# Reading a minibinder's interface with a DUF1840 protein

A phenylalanine on a strand is the lone aromatic residue of this site, which lies on a DUF1840 domain-containing protein from Thiotrichales. The site also takes in helical segments and a loop rich in acidic residues and prolines. The binder is a 65-residue minibinder with two helices.

Target sequence: MLVKFTSKSAASVSMFEKDAVRLMKLMGHSGTIPSAVRDKDVAEKLATLESALQGDLTDLVDDSAQSEDDEPPIPIDRRAYPLIELLRTAAATKENVSWDYASGAF

Starting binder: SNERKKRIIRAYIKSYQEYIDQNERAYGKLAAAGSDKEAAASLALFIKLDEEAIKMLEKALEKLN

Modelled complex:
Amino acid sequence: MLVKFTSKSAASVSMFEKDAVRLMKLMGHSGTIPSAVRDKDVAEKLATLESALQGDLTDLVDDSAQSEDDEPPIPIDRRAYPLIELLRTAAATKENVSWDYASGAF
Amino acid sequence: SNERKKRIIRAYIKSYQEYIDQNERAYGKLAAAGSDKEAAASLALFIKLDEEAIKMLEKALEKLN
Repeated sequence: MLVKFTSKSAASVSMFEKDAVRLMKLMGHSGTIPSAVRDKDVAEKLATLESALQGDLTDLVDDSAQSEDDEPPIPIDRRAYPLIELLRTAAATKENVSWDYASGAF
Repeated sequence: SNERKKRIIRAYIKSYQEYIDQNERAYGKLAAAGSDKEAAASLALFIKLDEEAIKMLEKALEKLN
């Protein structure tokens, strides 16, 4: 099932439910659908999401140091980029962000 | 260590390709129905983002050879 995120001024973002729930939890939300973040809380949720996504692919391609670590999993943060842009716009314009199930593709 | 990194990278490439396939099927259903153009645009964007991630992972794989 697809989940659609909306705000007044940003383009909507639709993604599969698994990814949507994962991102909602990374930003500190319960993962409930439908639900919302109030305009006053959007900046905090955005900051939480951005902090959770600090790991990225650069750890796998770092040639400058001898790696003694297990390689970390590649983060899903690239799938988060459209939602981050929506959240940034909503935070800047002080808008609520809401989400619900989208129309009927898997 | 490089062989282990290669195996992990190949597994991620496969996972991104599977996600692209899933998005392409959902896009095809929306396009056939002629509905929900915003969801179709989102699915197309995710296909592009995953294709870019695969290209970056392929470059990382080449550096390990």

All structures and changes in binding described here are computed, not measured. Each mutant is made from and compared with the parent, the best design so far. Substitutions are always in the binder, and target residues are marked as such. The starting design is the first parent, and it has no reliably modelled position on the target.

## The N-terminal helix and its partner

What follows from I8K/I9V in helix 1?

Prediction: Predicted affinity is about the same. One isoleucine gives way to a charged side chain and its neighbour loses a carbon, but neither design docks convincingly, so no contacts can be compared. The parent stays.

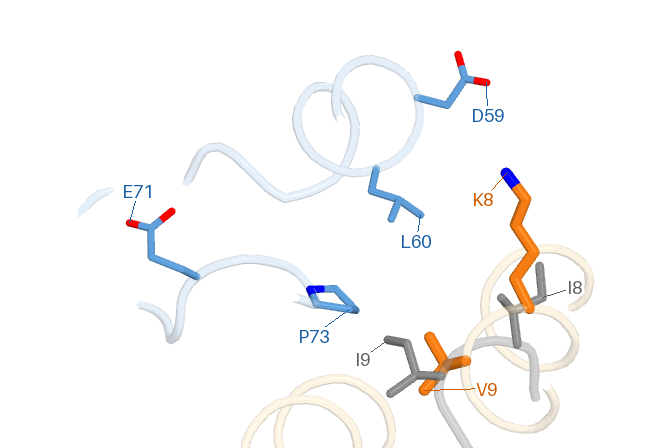
I8K/I9V with target D59, L60, E71 and P73; close-ups show old side chains in gray, new ones in orange and target residues in blue. These views use one predicted model apiece and draw its polar contacts as dashes; the text goes by what most predictions agree on, which may be fewer bonds.

How does L30K/F46L, with a substitution in each helix, compare?

Prediction: Predicted affinity is lower, and the mutant is dropped. It trades a hydrophobic side chain for a charge and gives up an aromatic ring. Either could matter, and there is no dependable pose to tell them apart.

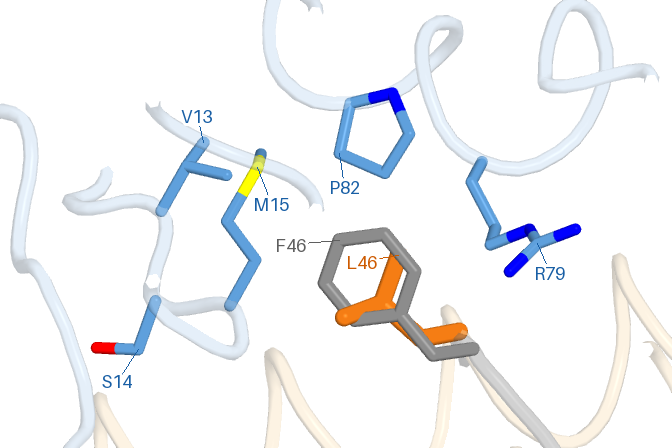
F46L with target V13, S14, M15, R79 and P82.

What does R4K do near the start of helix 1?

Prediction: Predicted affinity hardly moves. Lysine keeps arginine's positive charge while offering fewer hydrogen-bond donors. The binder's placement remains uncertain, and the parent keeps R4.

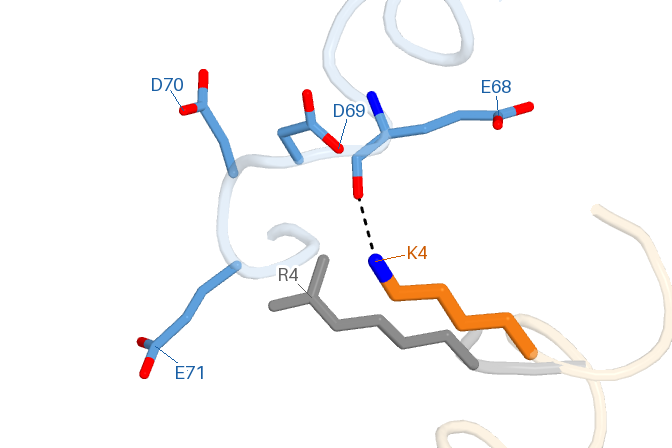
R4K with target E68, D69, D70 and E71.

How does Y12L/S42I/F46L fare across the two helices?

Prediction: Predicted affinity decreases. Both aromatic residues become leucine, and a small polar serine becomes a bulkier, branched isoleucine. No trustworthy contacts explain the decline, and none of these substitutions is kept.

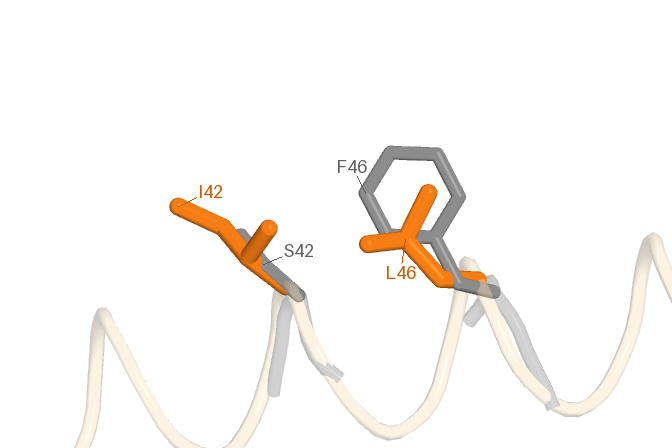
F46L and S42I, with the old binder laid onto the new pose and no target residue close enough to draw.

What is the effect of Y12F alone in helix 1?

Prediction: Predicted affinity is essentially unchanged. The ring stays and only its hydroxyl goes, which leaves the docking as unresolved as before. The parent retains Y12.

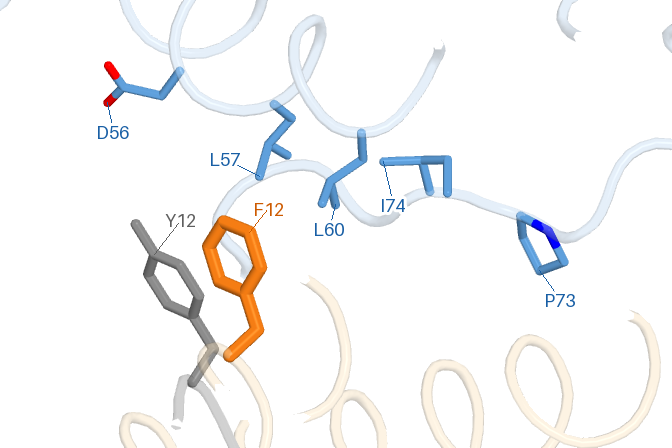
Y12F with target D56, L57, L60, P73 and I74.

## Helix 2 and the approach to the loop

What happens with L49I/L57W, both in helix 2?

Prediction: The mutant is roughly level with the parent in predicted affinity and is set aside. Moving a side-chain branch at 49 and adding a large ring at 57 yields no well-defined complex.

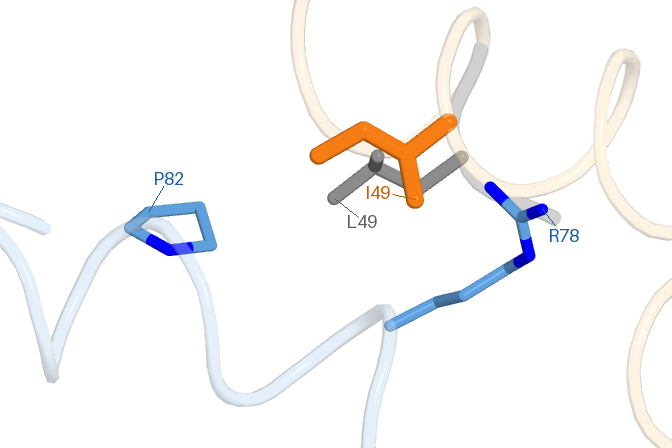
L49I with target R78 and P82.

How does N23M/L45I compare with the parent?

Prediction: There is little difference in predicted affinity. Position 23 in helix 1 turns from polar to hydrophobic, and position 45 in helix 2 swaps leucine for its isomer. The pose is still in doubt, and the parent stands.

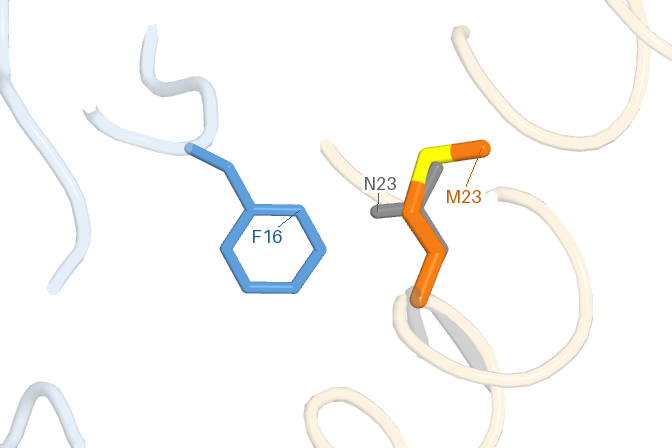
N23M with target F16.

What comes of Q22E/A44K?

Prediction: Predicted affinity stays about where it was. The pair adds a negative charge to helix 1 and a positive one to helix 2, but neither can be assigned a partner on the target. Neither is carried forward.

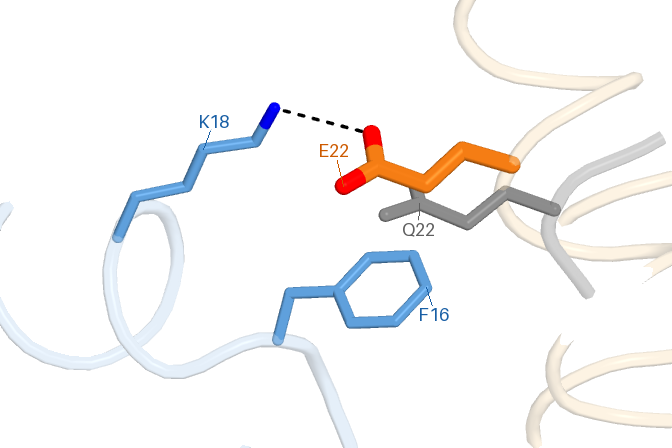
Q22E with target F16 and K18.

What does A26P/L43F do?

Prediction: No clear change in predicted affinity appears, so the parent remains. Proline tends to disrupt a helix, here helix 1, while phenylalanine adds bulk to helix 2. With both designs so uncertainly placed, the tie is weak evidence that either substitution is harmless.

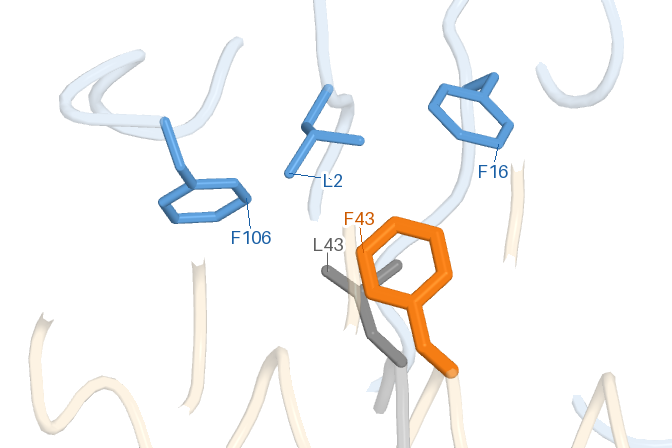
L43F with target L2, F16 and F106.

How does S42A/F46Q/L49F, all in helix 2, turn out?

Prediction: The mutant has lower predicted affinity and is discarded. It removes a hydroxyl at 42, puts a polar amide in place of the ring at 46 and adds a ring at 49. Every mutant lacking F46 has so far declined, though always with other substitutions and without credible contacts.

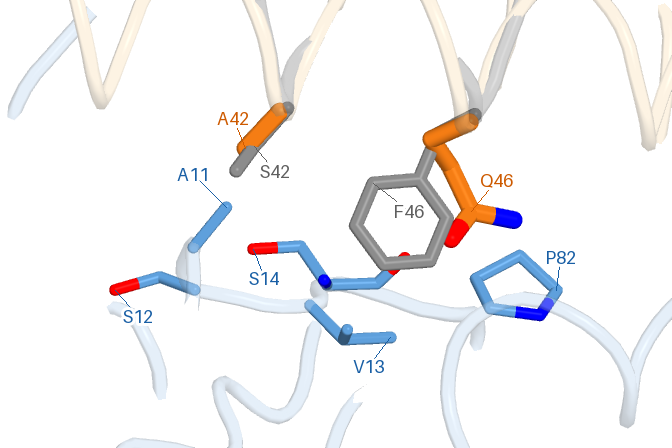
F46Q and S42A, with the old binder laid onto the new pose, and target A11, S12, V13, S14 and P82.

## The tyrosines of helix 1 and positions along helix 2

What is the result of Y19P/E38R?

Prediction: Predicted affinity decreases, and the parent is retained. Proline removes a ring and a backbone hydrogen-bond donor from the middle of helix 1, while arginine reverses a charge in helix 2. Either is a plausible cause, but no firm pose is available to decide.

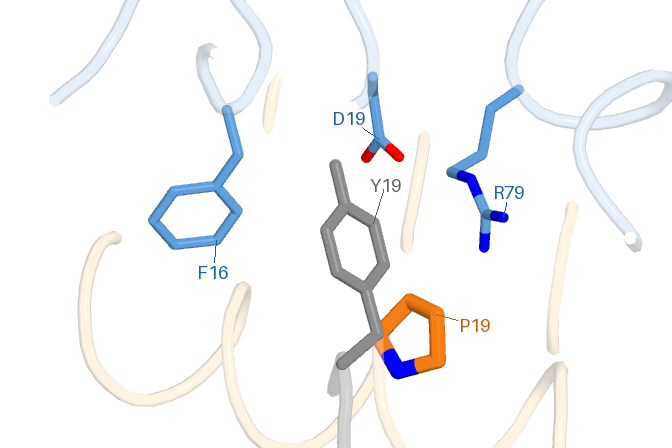
Y19P with target F16, D19 and R79.

How does Y12L/S42I fare with F46 left in place?

Prediction: Predicted affinity is lower, so this pair is not adopted. The earlier Y12L/S42I/F46L mutant therefore did not need F46L to fall below the parent. The docking is again unreliable, and the effects of Y12L and S42I cannot be separated.

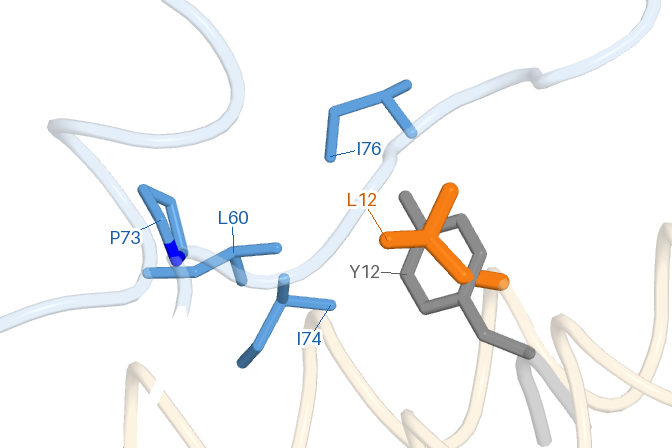
Y12L with target L60, P73, I74 and I76.

What does N23L/A53M, one substitution per helix, do?

Prediction: Predicted affinity increases, and the mutant becomes the parent. The binder now has a well-defined pose, in which L23 lies against target F16 and M53 against target R78. Leucine offers a nonpolar surface to the aromatic ring, and methionine can reach along an arginine's hydrocarbon stem as alanine cannot.

These contacts may anchor both helices, but neither substitution earns the credit alone. N23M/L45I also made position 23 hydrophobic without a gain, so that property does not guarantee one.

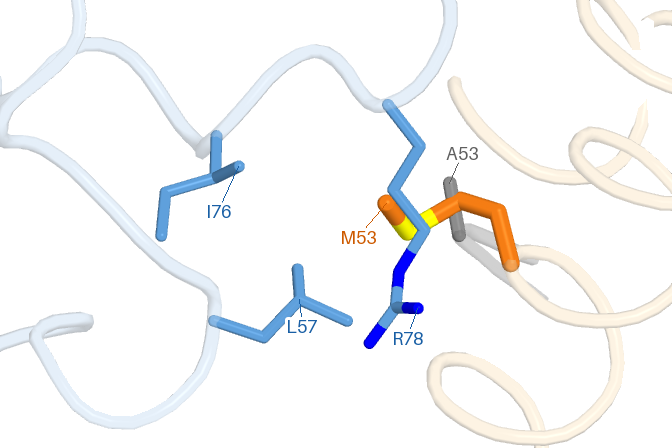
A53M with target L57, I76 and R78.

How does Y19H/L30V in helix 1 compare with this parent?

Prediction: Predicted affinity is higher, and both substitutions are carried forward. Y19 rested against target F16, D19 and R79 and hydrogen-bonded to target D19. H19 no longer packs against that aspartate but keeps the other interactions and adds a hydrogen bond to target R79. Histidine's compact ring can both donate and accept hydrogen bonds, which may suit a spot flanked by opposite charges.

V30, like L30, only grazes target L2. Elsewhere, binder E38 comes to rest on target A11. The contacts point toward position 19, although the substitutions are not tested separately.

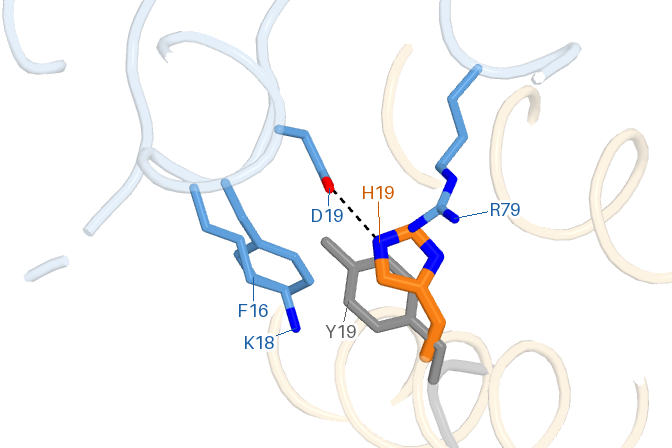
Y19H with target F16, K18, D19 and R79.

## The far end of helix 2 and the faces of both helices

What happens with A60M, late in helix 2?

Prediction: Predicted affinity increases, giving a new parent. A60 touched target V61, whereas the longer M60 reaches target P73 and P75. Proline rings offer nonpolar surface to which a flexible methionine can adapt, a likely source of the gain. This single substitution is favored even though binder M53 loses its contact with target R78.

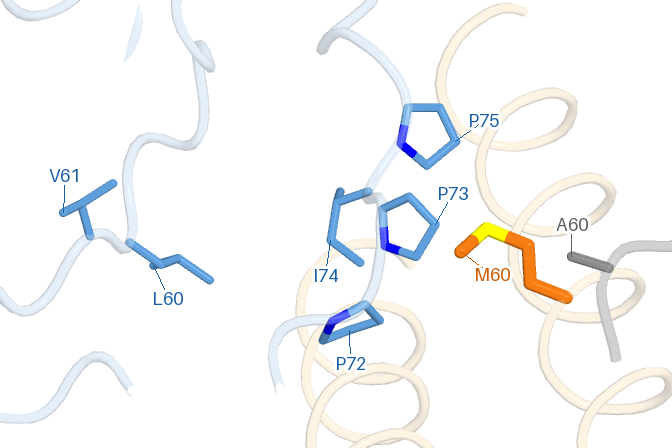
A60M with target L60, V61, P72, P73, I74 and P75.

What is the effect of H19K/F46W?

Prediction: Predicted affinity is far lower, and the parent is kept. In the parent's model, H19 packs against target F16 and R79 and hydrogen-bonds to target D19, while F46 nestles among target V13, M15, R79 and P82. The mutant loses its defined pose altogether.

Lysine lacks a ring and would bring positive charge near target R79, and tryptophan may be too large for the space that phenylalanine fills. Either or both could account for the loss.

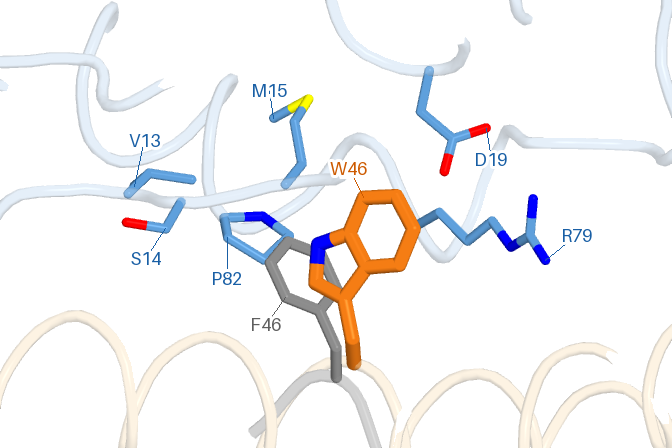
F46W with target V13, S14, M15, D19, R79 and P82.

How does Y12L/Y16L/M56E fare?

Prediction: The mutant has higher predicted affinity and replaces the parent. The pose shifts. In helix 1, Y12 lay against target I74, and L12 now meets target P73 and P75. Y16 hydrogen-bonded to target D77 and packed against target R79, while L16 merely brushes target P75 and R79. In helix 2, M56 leaned on target P75 and R78, whereas E56 touches target L57 and forms a salt bridge with target R78.

Binder K5, I8 and I9 leave target P72. Binder R4 gains packing against target A65 and hydrogen bonds to the backbone of target A65 and S67. The smaller leucines may let helix 1 resettle while the glutamate complements the arginine, but no single cause is isolated. Y12L also appeared in mutants that declined, so its value may depend on its companions and the parent.

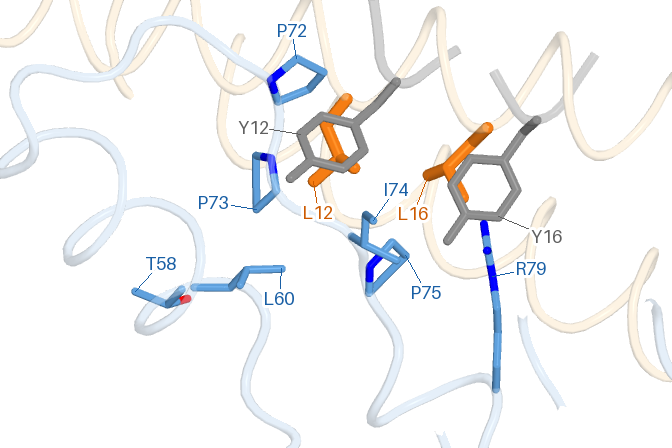
Y12L and Y16L with target T58, L60, P72, P73, I74, P75 and R79.

## The whole interface

The best design overall combines Y12L/Y16L/Y19H/N23L/L30V/A53M/M56E/A60M. Its predicted affinity is far higher than that of the start, and its interface is modelled with confidence.

Final binder: SNERKKRIIRALIKSLQEHIDQLERAYGKVAAAGSDKEAAASLALFIKLDEEMIKELEKMLEKLN

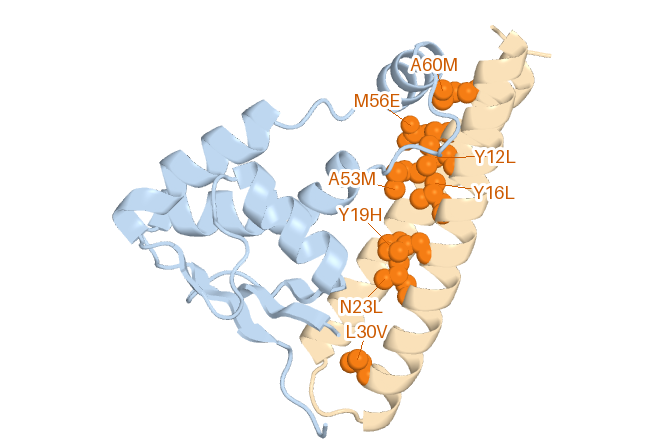
The final complex, with the target in pale blue, the binder in pale orange and side chains that differ from the start as orange spheres.

The predictions favor covering target F16 with binder H19, Q22, L23 and A26. Leucine suits position 23, and position 19 appears to want a compact ring that can hydrogen-bond, in the final model to target R79. Binder F46 fits among target V13, M15, R79 and P82, with binder L45 and L49 also covering that proline. Polar binder residues line the target's strands and adjoining loop: E38 hydrogen-bonds to target S12, S42 to the backbone of target S14, and D36 pairs with target K4.

Long hydrophobic side chains are favored late in helix 2. In the final pose, binder M53 meets target L57, P75 and R78, and binder M60 has moved onto target L57, T58 and V61. An acid at binder position 56 complements target R78. On helix 1, binder I8 and I9 cover target V61, and binder L12 lies on target P73 and P75. Basic residues suit the target's acids, with binder R4 and R7 pairing with target D70 and binder K5 with target D62.

The predictions argue against replacing F46 with leucine, glutamine or tryptophan, against proline or lysine at binder position 19, and against isoleucine or alanine at binder position 42. Each of these appears only alongside other substitutions, so the combinations are what the predictions most clearly disfavor.